Interviewer: Which surface of the target does this nanobody cover?

Designer: The target is a resolvase from Gammaproteobacteria. The binder covers the end of a helix, the loop that follows it, and a second loop further along the chain. Every structure and outcome here is a computational prediction, and none is an assay result.

Interviewer: The target sequence is: MLSAGLASARARGRNGGRPYKMTPVKLRLAMASMGQSETKVSTLCQELGITRQTLYRHISPVGQLRADGIKLLNRG

The starting nanobody is: QLQLVESGGGLVQAGGSMRLSCAASRNVANYVVGWHRQAPGKQRELVAKIFDDVISYADSVKGRFTISRDNTKNTVYLQMNSLKVEDTAVYYCAASDGDGGWAYWGQGTQVTVSS

Computed backbone of the complex, before any changes:
Amino acid sequence: MLSAGLASARARGRNGGRPYKMTPVKLRLAMASMGQSETKVSTLCQELGITRQTLYRHISPVGQLRADGIKLLNRG
Amino acid sequence: QLQLVESGGGLVQAGGSMRLSCAASRNVANYVVGWHRQAPGKQRELVAKIFDDVISYADSVKGRFTISRDNTKNTVYLQMNSLKVEDTAVYYCAASDGDGGWAYWGQGTQVTVSS
């Protein structure tokens, strides 16, 4: 696989990583998963392609929206 | 100062149905509300939660339990169908406080499923 073959992950200007931002779809998935006993937060972050820091800026451990999450879902 | 009171528990035969109610002392639309249960000798577990239009369930109850909310009555419900002996537990209603924890708890209601 050429470096250009990894371009989908690198088209967002990040070195070797996947520079995903939180999206409304990802956040709604997190809202459902957070707080459930079977949820491993590290696995959730890996699957969504976000950092743990990014996740917790948007949502609490029990699934309640925080300021960034409220803003992202355009809720007032 | 949010107060939660559960009701609707009791004895039911396996395969039966039961609806629990969680009456809140004020509007809970901006809270995560969850039903938890604790069976004898086990840790308390989250069974179902609702926040806004997002609902989720523990794997053990998916397809059998339904959480819903009536904001005109400040009440959250847990409809439990196809009950199993394993569902026997004290069921608690809880709500988050905005700091990420379950801050408000009811006193619990016993559900006993007989075979």

Numbering runs sequentially along each chain, not by an antibody scheme. Each step is compared with the working design, the best so far. What does S96L do?

Designer: The binder's S96, in CDR3, hydrogen bonds to target Q64. With leucine the design ranks worse. No reliable pose emerges, but leucine is bulkier and lacks the hydroxyl for that bond, and either could matter.

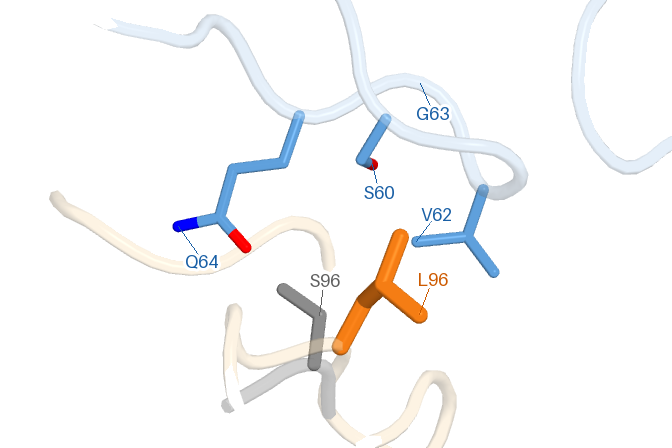
S96L is overlaid on the earlier pose near target V62 and Q64, with the old side chain gray, the new one orange and target residues blue. Here and below, any dashes link polar atoms that lie close in one sampled model; the discussion ignores those that don't recur across predictions.

Interviewer: What about S56T?

Designer: S56, in CDR2, rests against target A32 and hydrogen bonds to its backbone and to Q36. Predicted affinity falls. The variant's contacts are uncertain, but since threonine keeps a hydroxyl, its extra methyl may be hard to accommodate.

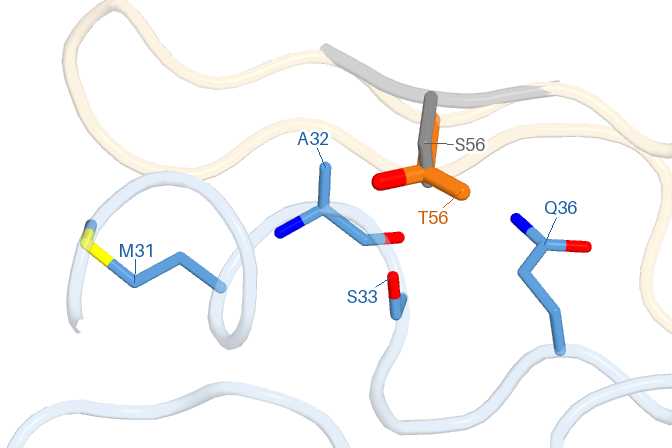
S56T is overlaid on the earlier pose near target A32 and Q36.

Interviewer: And Y31I?

Designer: Y31, in CDR1, only grazes target Q64. The variant ranks better and becomes the working design. Isoleucine also just grazes Q64, but binder V32 now meets target G63, and binder D99 gains a backbone hydrogen bond to target R66. The benefit may be indirect, through how the loops settle.

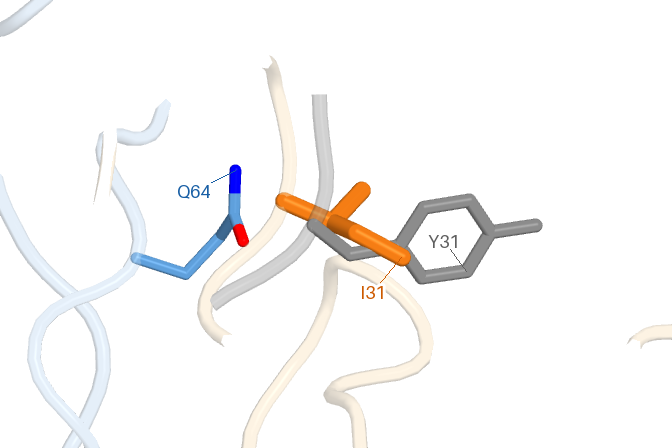
Y31I is shown beside target Q64.

Interviewer: How do F51K, D99R, G100I and G101I fare together?

Designer: F51, in CDR2, lies against target M31, Q64 and L65. In CDR3, D99 has that bond to R66, while G100 and G101 brush the target around V62. This variant is predicted to bind far worse and cannot be placed with confidence. Lysine on a largely nonpolar patch and arginine near R66 are plausible problems, but no edit is isolated.

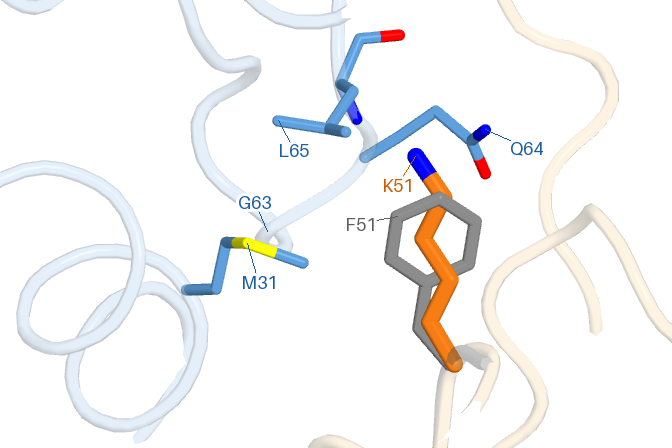
F51K is overlaid on the earlier pose near target M31, Q64 and L65.

Interviewer: What happens with K49V?

Designer: K49, in CDR2, hydrogen bonds to the backbone of target M31 and M34. Predicted affinity falls sharply, and no dependable pose remains. Lysine's long side chain probably reaches carbonyls exposed where the helix ends, whereas valine's is short and cannot donate a hydrogen bond.

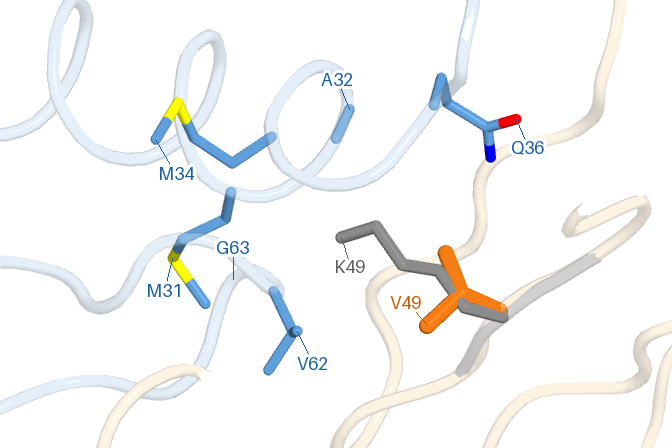
K49V is overlaid on the earlier pose near target M31, M34 and V62.

Interviewer: And Y57V?

Designer: Y57, in CDR2, has only glancing contact with target Q36 and E38. The variant ranks about the same, so tyrosine stays. Valine touches them just as lightly, and binder A58 loses its backbone hydrogen bond to Q36. The ring apparently contributes little.

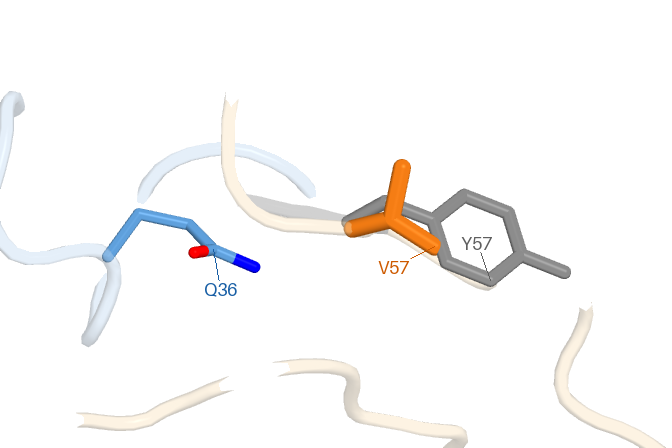
Y57V is shown beside target Q36.

Interviewer: What does A58T do next door?

Designer: A58 makes that backbone bond to target Q36. Predicted affinity is essentially unchanged, and the edit is not kept. Threonine hydrogen bonds to target E38 instead, and binder I31 settles against target Q64. The gains and the loss may simply cancel.

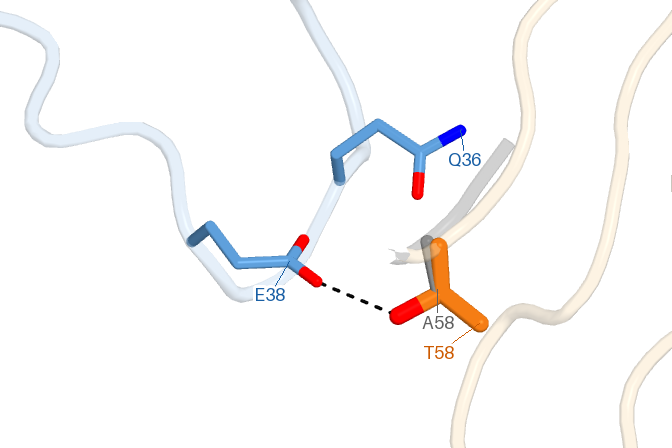
A58T is shown with target Q36 and E38.

Interviewer: What about a step combining N30S, Y57Q, A58N and S96N?

Designer: N30, in CDR1, has a backbone hydrogen bond to target Q64, and Y57 and A58 sit by target Q36. In this working design, S96 only skims target V62 and Q64. The combination is a far poorer predicted binder. With no trustworthy pose and several edits at once, the cause is unresolved.

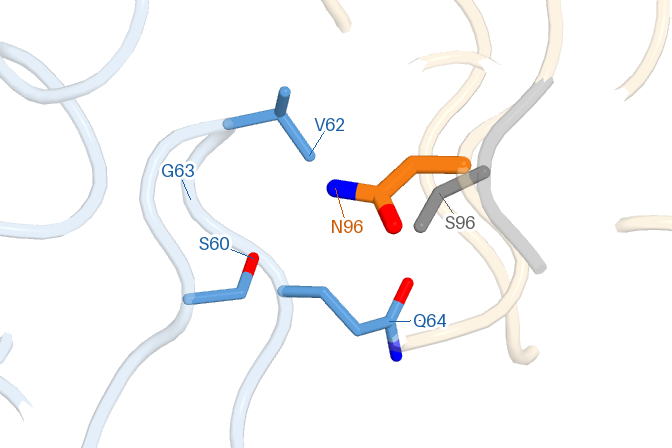
S96N is overlaid on the earlier pose near target V62 and Q64.

Interviewer: How does V32T fare?

Designer: V32, in CDR1, sits against target G63 and Q64, with a backbone hydrogen bond to Q64. The edit is expected to reduce affinity greatly, and the new contacts are uncertain. Threonine has nearly valine's shape, so the likely cost is a hydroxyl replacing a methyl where it may lose water without gaining a partner.

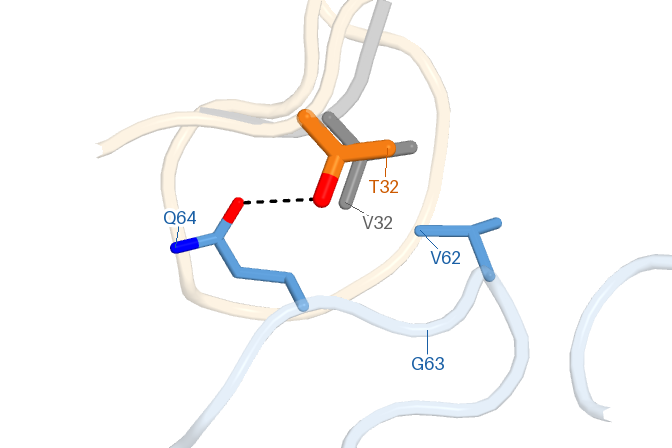
V32T is shown with target V62, G63 and Q64.

Interviewer: And N30P, F51M, S56N and G98A together?

Designer: N30 bonds to target Q64, F51 covers the patch around target M31, S56 bonds to target A32 and Q36, and G98 in CDR3 brushes Q64. The variant ranks far worse and has no convincing pose. Proline restricts the backbone, methionine gives up a flat ring and asparagine is larger than serine, so several edits could contribute.

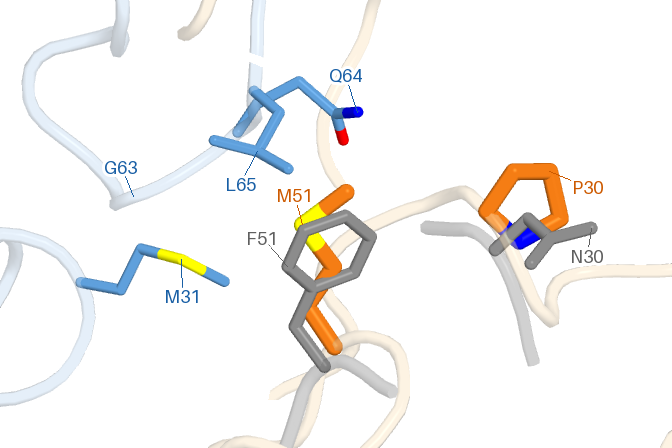
F51M and N30P are shown with target M31, G63, Q64 and L65.

Interviewer: What does V54N do?

Designer: V54, in CDR2, leans on M31 and A32 of the target helix. Predicted affinity falls steeply. The complex is not reliably modelled, but those target side chains are nonpolar and probably suit valine better than an amide.

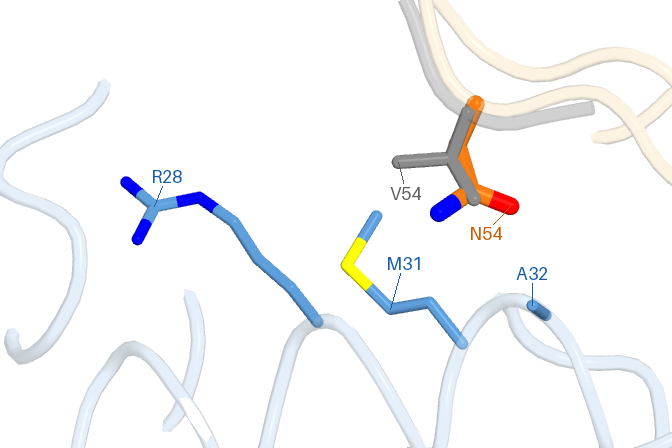
V54N is shown with target R28, M31 and A32.

Interviewer: How about I31Y, F51Y, D52L and G100S?

Designer: I31 grazes target Q64, and F51 lies on target M31, Q64 and L65. D52, in CDR2, has no lasting contact in this working design, and G100 skims the target's second loop. The variant is predicted to bind better, and all four edits are carried forward.

Y51 keeps the ring's contacts, adds target G63 and hydrogen bonds to the backbone of L65. L52 lightly touches M31 and L65, while Y31 and S100 have no persistent partner. Binder K49 gains contact with target A32 and a bond to the backbone of target V62, and S96 bonds to Q64 again, though binder V32 loses its G63 contact and its bond to Q64. The hydroxyl of Y51 is an appealing explanation, but this step does not isolate it.

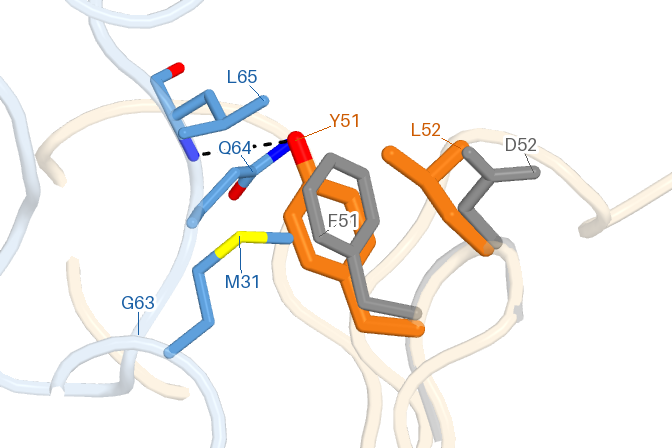
F51Y and D52L are shown with target M31, G63, Q64 and L65.

Interviewer: What does S96I do in this setting?

Designer: S96 has its hydrogen bond to target Q64. With isoleucine the design ranks far worse. I96 contacts target V62 instead, and binder V54 reaches target R28, but binder N30 and V32 lose their hold on Q64, and framework L46 leaves target G35. As with leucine, a larger nonpolar side chain seems to disturb the arrangement around Q64.

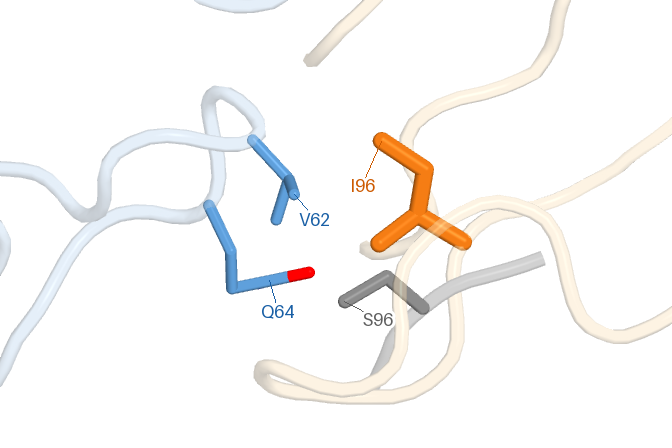
S96I is shown with target V62 and Q64.

Interviewer: And D53G?

Designer: D53, in CDR2, forms a salt bridge with target R28. Predicted affinity holds about level, and aspartate stays. Glycine makes no stable contact, binder L52 settles onto target M31, and K49 loses its contact with target A32. The bridge may be worth little, as is common when charges are also well solvated by water.

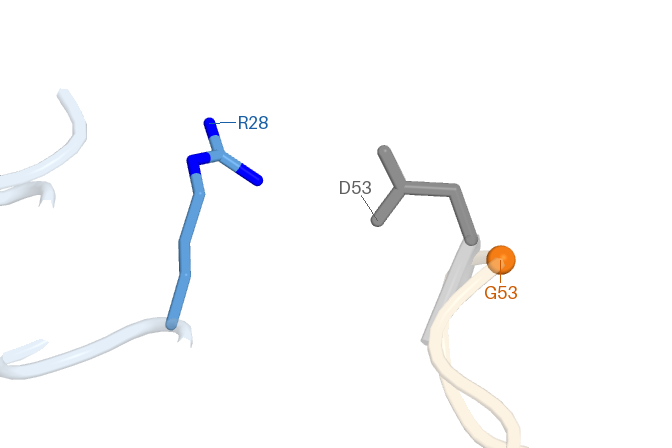
D53G is shown beside target R28.

Interviewer: What comes of V32L, D53W, V54F and D99S?

Designer: Binder V32 touches target Q64, and V54 touches target M31 and A32. D53 and D99 form salt bridges with target R28 and R66, respectively. The set is predicted to bind much worse, with no dependable pose. Three larger side chains may crowd the interface while the charge pairs disappear, but their effects cannot be separated.

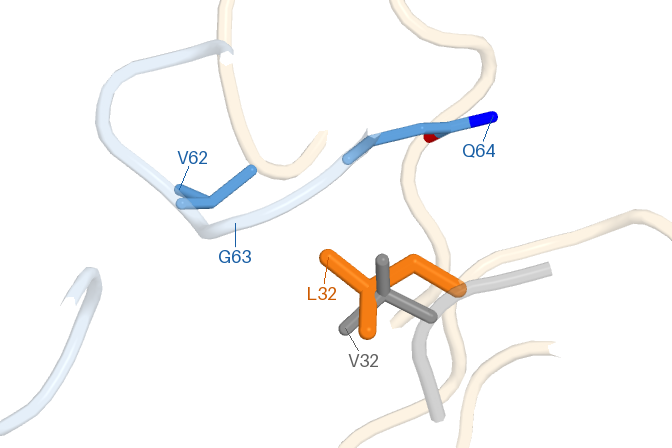
V32L is shown with target V62, G63 and Q64.

Interviewer: What about S56F?

Designer: S56 still bonds to target Q36 and the backbone of A32. The variant is a poorer predicted binder. Phenylalanine lies against both residues without those bonds. Despite new contacts from binder K49, S96 and W102, Y51 loses its packing against target L65, and binder A58 and D59 lose backbone bonds to target Q36 and E38. Taken with threonine, this suggests the position needs small size as well as a hydroxyl.

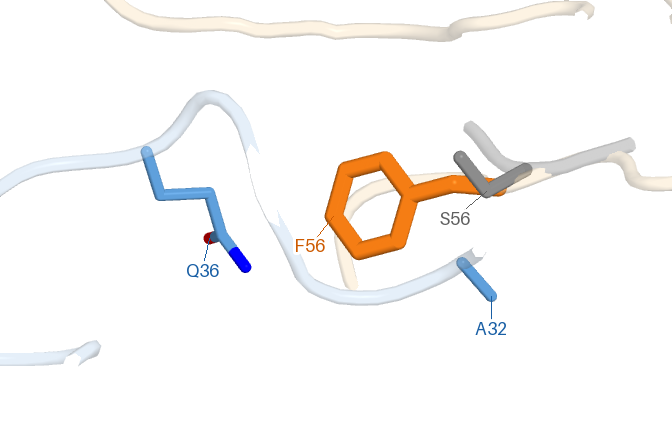
S56F is shown with target A32 and Q36.

Interviewer: How does Y31I fare on the present working design?

Designer: Y31 has no sustained contact with the target here. Predicted affinity rises, and the edit is kept. I31 rests against target Q64 and binder V32 regains its backbone bond to it, while binder D97 and G98 lose theirs. Isoleucine seems to seat CDR1 better, which suggests that the earlier four-edit gain comes despite I31Y.

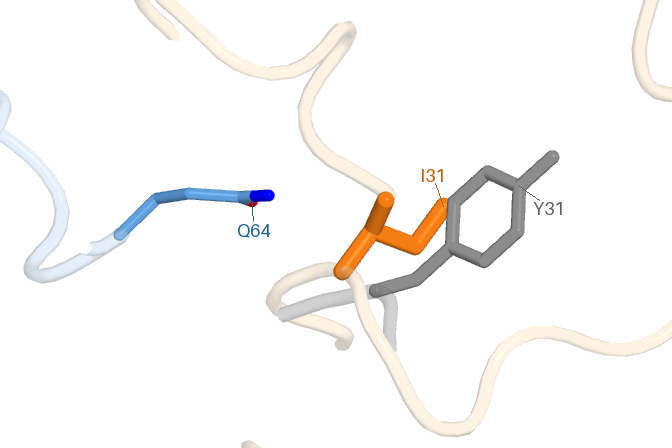
Y31I is shown with target Q64.

Interviewer: And Y51N?

Designer: Y51 spans target M31, G63, Q64 and L65, bonding to the backbone of L65. The variant ranks worse. Asparagine keeps contact with M31 and bonds to the backbone of G63 instead. Binder S96 gains packing against Q64, but I31, V32 and K49 each lose some. A small amide probably cannot replace the ring's broad surface.

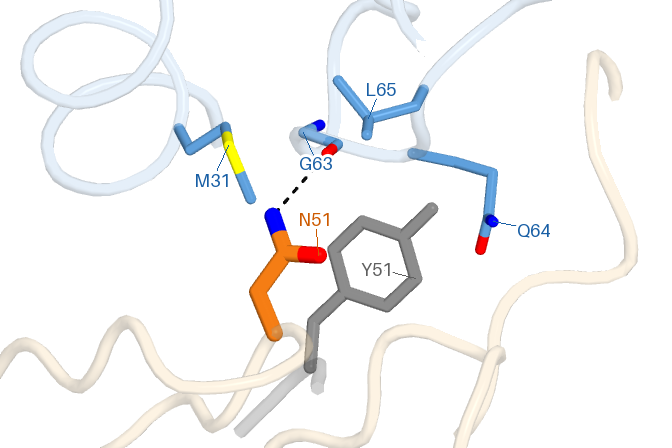
Y51N is shown with target M31, G63, Q64 and L65.

Interviewer: Which design ranks best overall?

Designer: The one carrying Y31I, F51Y, D52L and G100S. It ranks far better than the start, and its interface is confidently predicted. Its sequence is: QLQLVESGGGLVQAGGSMRLSCAASRNVANIVVGWHRQAPGKQRELVAKIYLDVISYADSVKGRFTISRDNTKNTVYLQMNSLKVEDTAVYYCAASDGDSGWAYWGQGTQVTVSS

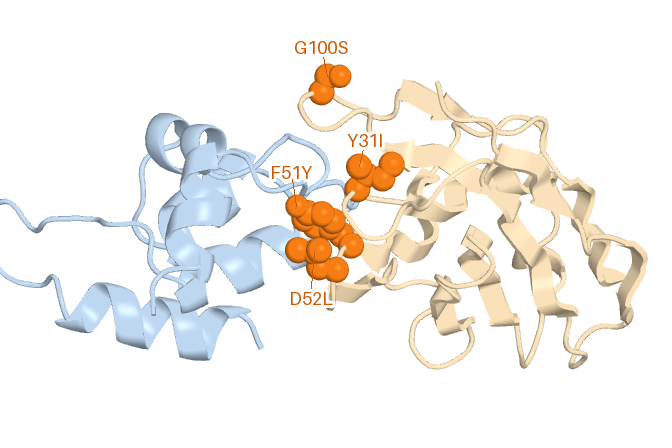
The whole final complex is shown with the target pale blue, the binder pale orange and side chains that differ from the start as orange spheres.

Interviewer: What does this target want from a binder?

Designer: Along the target helix and its adjoining loop, the predictions favor lysine at binder position 49 to reach backbone carbonyls, a compact nonpolar valine at 54 and a small hydrogen-bonding serine at 56. At 51 they favor an aromatic ring bridging target M31 and the second loop, with tyrosine in the best design. Around target Q64, they favor isoleucine at 31, valine at 32 and serine at 96.

Binder positions 53, 57 and 58 tolerate the single edits tried, while the separate value of L52 and S100 is unknown. The predictions weigh against adding bulk at 56 or 96, putting polar groups at 32 or 54, trading the lysine at 49 for a short nonpolar side chain, and removing the ring at 51.